# Minibinder replacements against a HIRAN domain-containing protein

The target is a HIRAN domain-containing protein from Pseudomonadota.

Target sequence: MADQLPMTAIMQQLMLQTLQKTAIALPFAQDIFLLETHIAGLHYYDIKNLSTPLQLADALLLRREPDNVHDELAIIVLTVTAQKLGYLPKFRNPVLARLMDAGKSLVAEVAQLKTYDNIASAYAPKSTDPTAIVDVRLRISLRE

Starting binder: MIDIDRLSLEEWLAIVARSLKGRSPEEYYYGGEPRPYTPAGYRRAIRDEAERIFRLLQRARRR

All structures and binding effects here are inferred by computation, not measured.

## 1. I15->F, E49->D

Binder I15, in helix 1, rests against target R98, and E49, in helix 2, forms a salt bridge with target R92. Against the starting design, this mutant is predicted to bind more strongly, and it becomes the baseline. Both contacts persist, while binder W12 shifts from target R98 to V95. The larger ring or the shorter acid may fit better, but their effects cannot be separated.

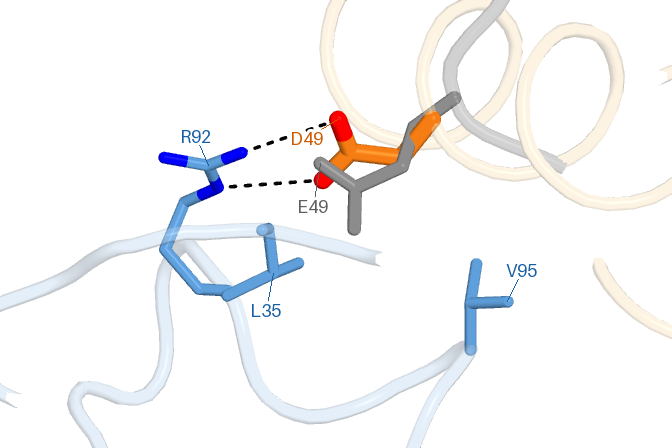
E49->D near target L35, R92 and V95, with the old side chain gray, the new one orange and target residues blue. Each close-up shows one of several predicted models, with close polar atoms joined by dashes; the text goes by what most predictions agree on, which may be fewer bonds.

## 2. R23->M, E26->D, R52->I

Loop residue R23 pairs with target D71 and contacts L73 and N93, while E26 lies against target K90. R52, in helix 2, hydrogen-bonds to the target's L34 backbone. The mutant is expected to bind far more weakly than the baseline. No reliable binding mode emerges, so the cause is unclear, though neither new nonpolar side chain can make arginine's polar bonds.

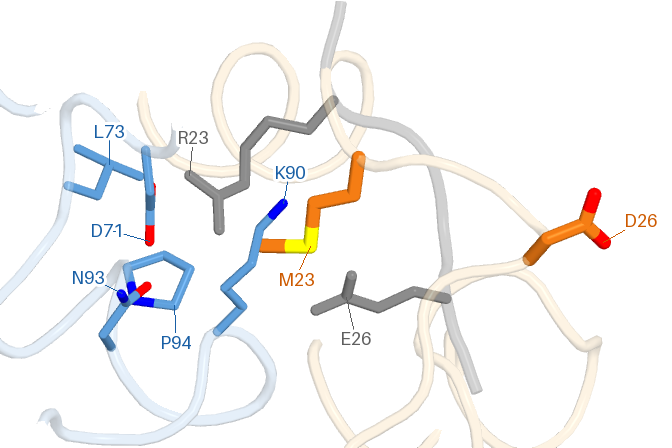
R23->M and E26->D, overlaid on the baseline pose near target D71, K90 and N93.

## 3. S19->A, Y28->E

In the binder's long loop, S19 hydrogen-bonds to target R98 and Y28 touches target K90. The mutant is predicted to bind no differently from the baseline, which stays. A19 nestles against target L73 and R98, E28 still meets K90, and binder F15 gains a backbone hydrogen bond to R98. These contacts may offset the lost hydroxyl.

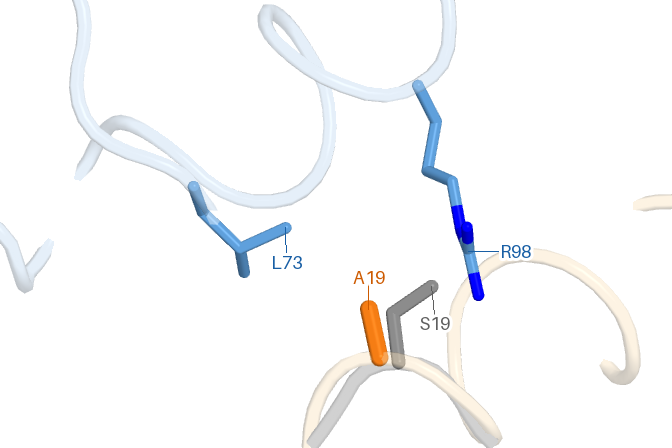
S19->A beside target L73 and R98.

## 4. Y28->R, Y29->P

Y28 lies against target K90, while its loop neighbor Y29 has no lasting partner. With these replacements, the binder likely ranks far below the baseline. Neither new residue holds a target contact. Arginine may be repelled by K90, and proline may distort the loop.

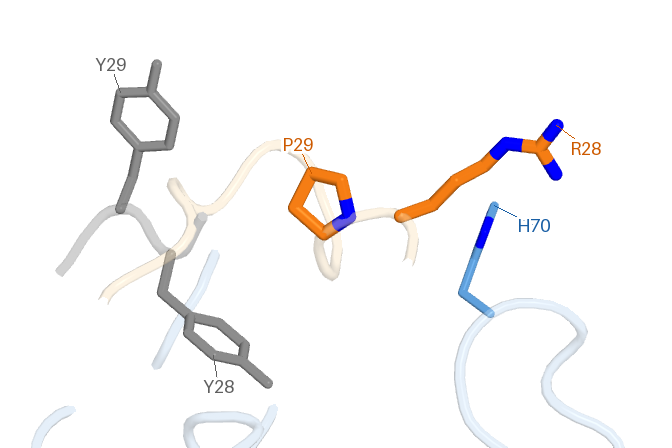
Y28->R and Y29->P near target H70, with the old binder overlaid on the new pose.

## 5. I2->V, S19->V, Y37->A

All three sit in loops: I2 grazes target A102, S19 bonds to target R98, and Y37 makes no persistent contact. Predicted binding deteriorates versus the baseline. V19 trades the hydrogen bond for packing against target L73, P94 and R98, and binder I53 loses target L34. Since alanine was tolerated at 19, valine's branching may be awkward, though the other replacements could be responsible.

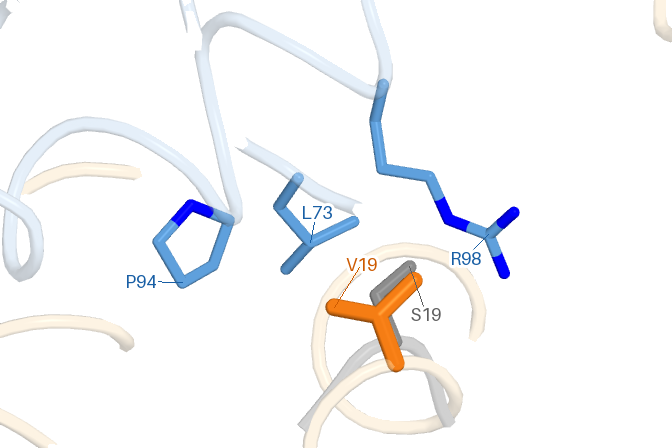
S19->V among target L73, P94 and R98.

## 6. D49->E, R52->I, L56->K

Along helix 2, D49 pairs with target R92, R52 bonds to the target's L34 backbone, and L56 brushes target I32, F33 and L34. The binding outlook is likely negative. E49 keeps the salt bridge and K56 bonds to the backbone of F33 and L34, but I52 disengages. The lysine apparently does not make up for losing the arginine and shifting the acid.

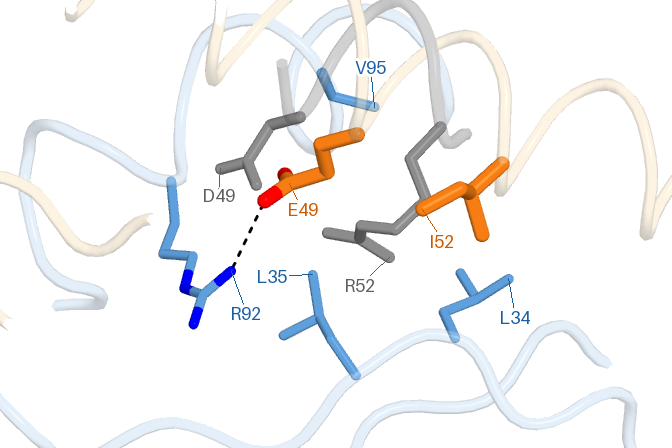
D49->E and R52->I near target L34, L35 and R92.

## 7. E26->V, A60->M

Loop residue E26 touches target K90, and A60, late in helix 2, sits against target I32. Versus the baseline, predicted binding is much weaker. V26 loses K90, while M60 reaches target I32, L142 and E144. Methionine may be too bulky despite its extra contacts, and removing an acid near K90 may also cost.

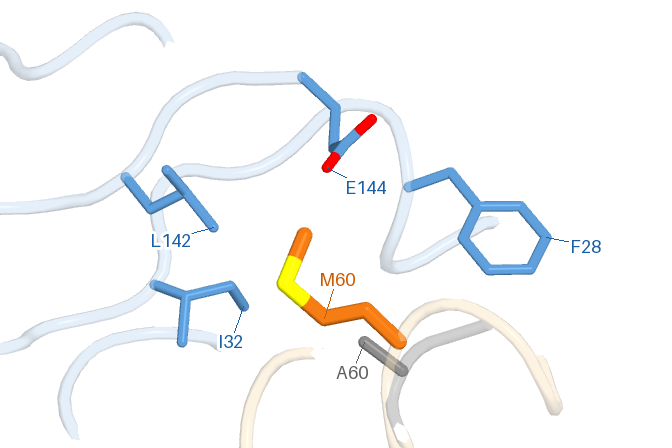
A60->M near target I32, L142 and E144, with the old binder overlaid on the new pose.

## 8. Y30->L, Y37->P

Loop residue Y30 leans on target H38 and hydrogen-bonds to R137, whereas Y37 has no stable partner. This mutant is expected to bind more weakly than the baseline. L30 only skims H38, and P37 remains unengaged. Losing the ring and hydroxyl at 30 is a plausible cause, as is a loop stiffened by proline.

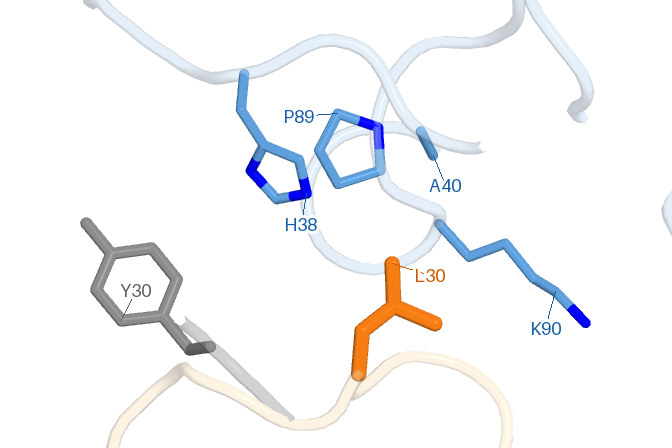
Y30->L near target H38, P89 and K90, with the old binder overlaid on the new pose.

## 9. S19->V, R23->K

In the long loop, S19 bonds to target R98, and R23 engages target D71, L73 and N93. The mutant is modelled as a far weaker binder than the baseline. V19 touches only L73, and K23 just reaches target H70. Lysine keeps the charge without arginine's contacts, and valine may again fit poorly.

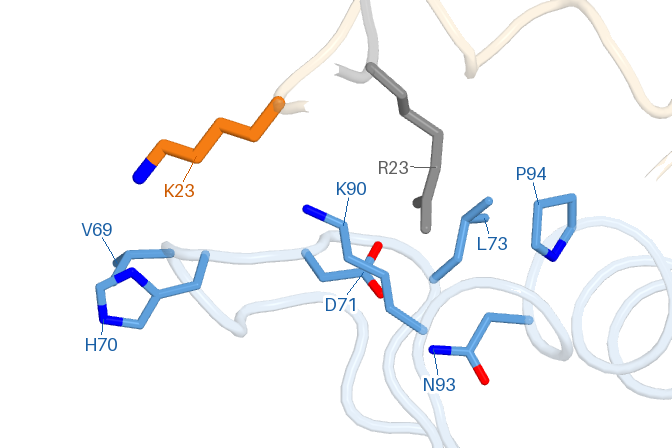
R23->K near target H70, D71, L73 and N93.

## 10. L57->N, A60->S

In helix 2, L57 covers target I32 and L142, and A60 also meets I32. With these replacements, the binder likely falls well below the baseline. N57 hydrogen-bonds to target K104 and keeps L142, but I32 is left with little contact from either position. Polar groups probably suit this greasy patch poorly.

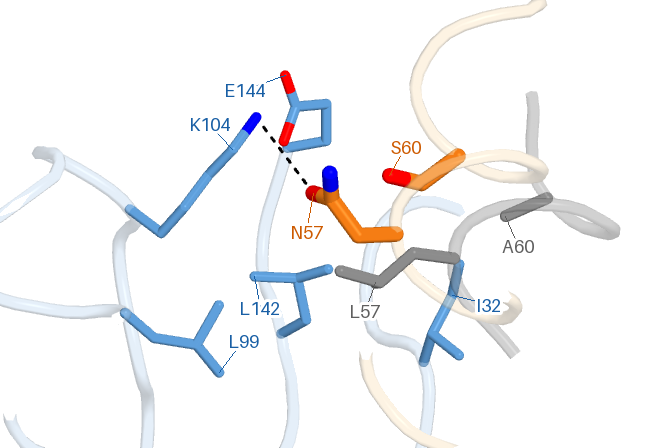
L57->N and A60->S near target I32, K104 and L142.

## 11. R23->D, Y28->F, D49->S

Loop residues R23 and Y28 contact target D71 and K90 respectively, and D49 in helix 2 pairs with target R92. Computed binding drops sharply from the baseline. The mutant cannot be placed reliably on the target. Plausibly, D23 repels D71, while S49 gives up the charge that complements R92.

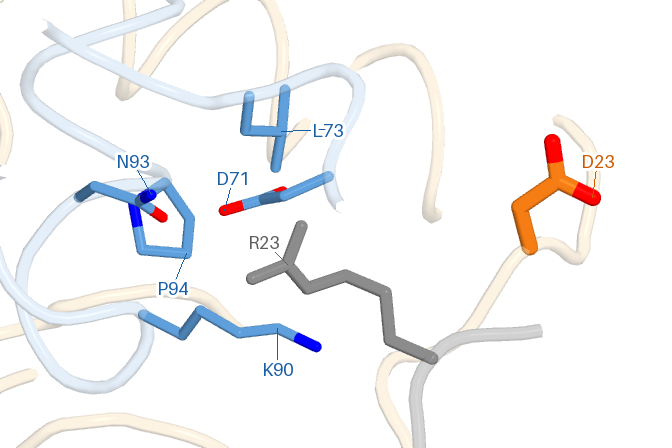
R23->D, overlaid on the baseline pose near target D71, L73 and N93.

## 12. Y37->F, I46->W, R52->F

Loop residue Y37 has no regular partner; in helix 2, I46 rests on target P94 and R52 bonds to the target's L34 backbone. The predicted binding outlook is strongly negative. The docking arrangement is uncertain, but tryptophan may crowd P94, and phenylalanine cannot supply arginine's hydrogen bond.

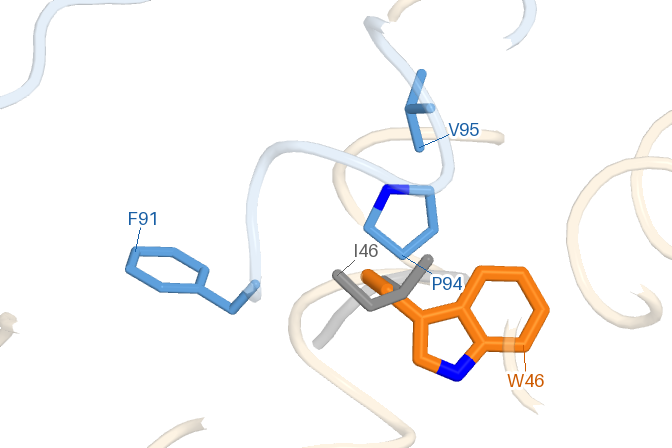
I46->W near target F91, P94 and V95.

## 13. L57->F, A60->V

L57 and A60 share target I32 from helix 2, and L57 also touches L142. Relative to the baseline, expected binding is far weaker. F57 leaves I32 and contacts target L99, K104 and L142, while V60 meets I32 and E144. Both remain hydrophobic, so size or shape is the likely problem.

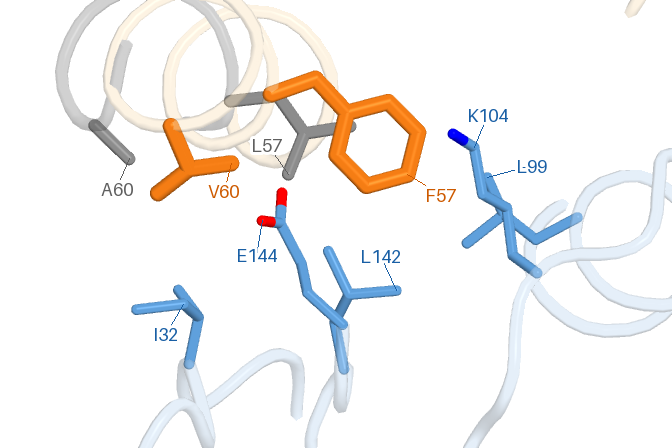
L57->F and A60->V near target I32, L99, L142 and E144.

## 14. M1->R, I53->P

N-terminal M1 lies on target A102, and I53, in helix 2, contacts target L34 and V95. The mutant is predicted to show much weaker binding than the baseline. R1 merely brushes target D101, and P53 exchanges V95 for L99. Proline probably disrupts the helix, and the lost methionine contact may add to the cost.

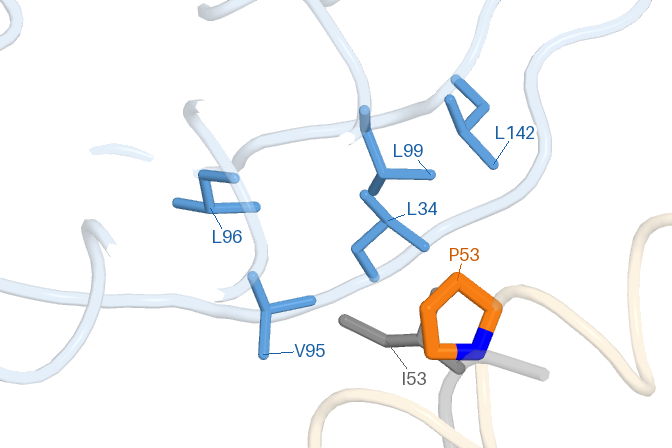
I53->P among target L34, V95 and L99.

## 15. I4->M, R23->I, I46->V

Loop residue I4 touches target A102 and K104, R23 engages target D71, L73 and N93, and I46 in helix 2 meets target P94. The mutant is predicted to be a stronger binder and becomes the new baseline. M4 spreads over target R98, L99 and A102, and V46 contacts both F91 and P94. I23 has no lasting contact, and the hydrogen bond from S19 to R98 disappears. Better nonpolar packing may outweigh those losses, though no replacement is tested alone.

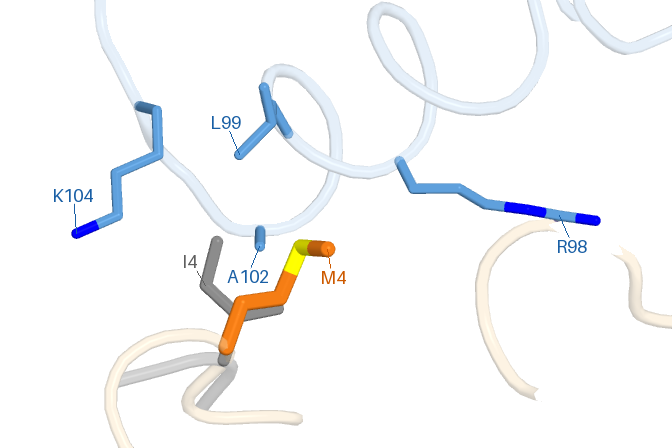
I4->M near target R98, L99, A102 and K104.

## 16. M1->P, S19->A, I23->R

Among these loop residues, M1 contacts target A102, S19 grazes target E72, and I23 is unengaged. With these replacements, the binder likely ranks far below the new baseline. R23 regains target D71 and A19 meets L73, P94 and R98, but P1 loses A102, and binder M4, V16 and R18 lose contacts with R98. The restored salt bridge apparently cannot offset a loosened N-terminal region.

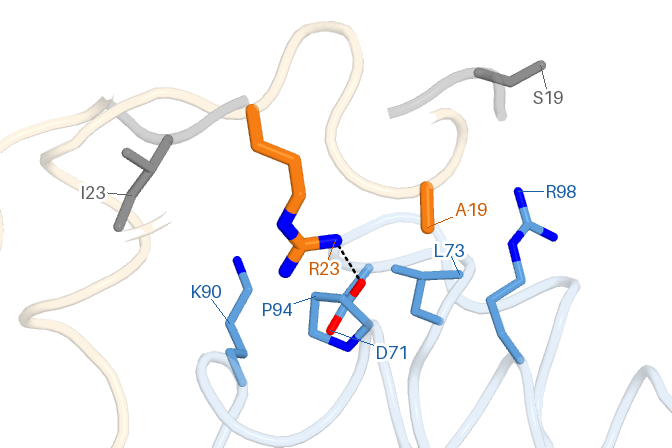
S19->A and I23->R near target D71, L73 and R98, with the old binder overlaid on the new pose.

## 17. S19->H, L20->F, R61->V

In the long loop, S19 skims target E72 and L20 rests on target P94. R61, ending helix 2, pairs with target E144 close to K104. Predicted binding worsens greatly versus the baseline. No dependable complex is obtained; two bulky rings may crowd the loop, and valine cannot form the salt bridge.

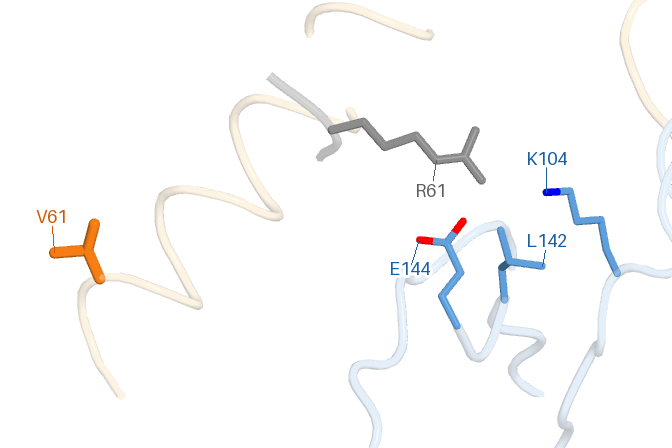
R61->V, overlaid on the baseline pose near target K104, L142 and E144.

## 18. M1->Q, D5->E, F15->L

Near the N-terminus, M1 touches target A102 and D5 pairs with target K104, while F15 in helix 1 lies against target R98. The binding outlook is likely very negative. L15 keeps its contacts, but Q1 hardly reaches the target, E5 loses K104, and binder M4 leaves R98 and L99. A weakened N-terminal grip is the likely explanation.

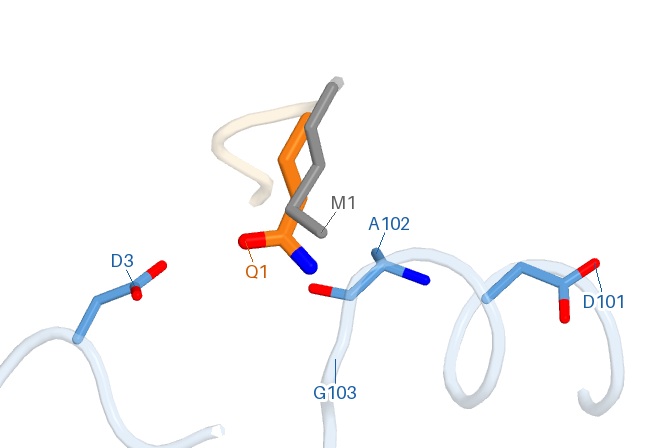
M1->Q near target D101, A102 and G103.

## The resulting design

Mutant 15 is the best overall, carrying I4->M, I15->F, R23->I, I46->V and E49->D. It is predicted to bind far better than the starting design, with a confidently modelled interface.

Final binder: MIDMDRLSLEEWLAFVARSLKGISPEEYYYGGEPRPYTPAGYRRAVRDDAERIFRLLQRARRR

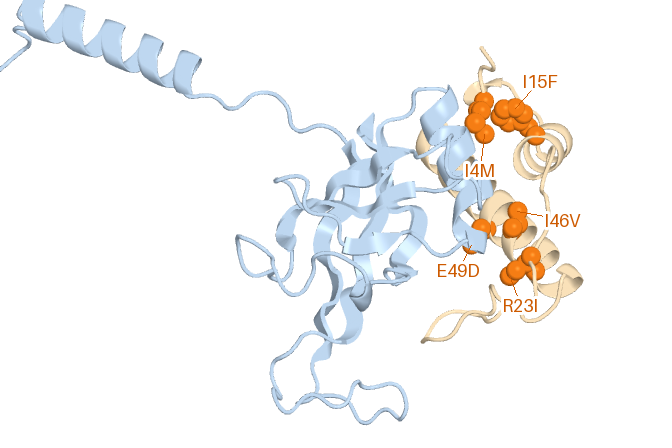
The final complex, with the target pale blue, the binder pale orange and side chains that differ from the start as orange spheres.

## What the target wants

The predictions favor closely fitted nonpolar side chains along the target's F91 to A102 stretch: binder M1 and M4 near A102, F15 against R98, V16 and L20 at P94, and V46 at F91 and P94. On the target's neighboring strands, they favor aliphatic binder I53 and L57 and a small A60 over L34, I32 and L142.

The favored polar contacts pair binder D5 with target K104, D49 with R92, E27 with K90, E33 with R92 and R137, and R61 with E144. Binder R52 supplies a hydrogen bond to the target's L34 backbone. The salt bridge to target D71 is dispensable, at least alongside M4 and V46.

Because replacements always come in groups, the cautions are inferences. The predictions disfavor replacing binder M1 or R52, putting larger or polar residues at 57 and 60, adding bulk at 19, 20 or 46, and introducing proline, especially within helix 2.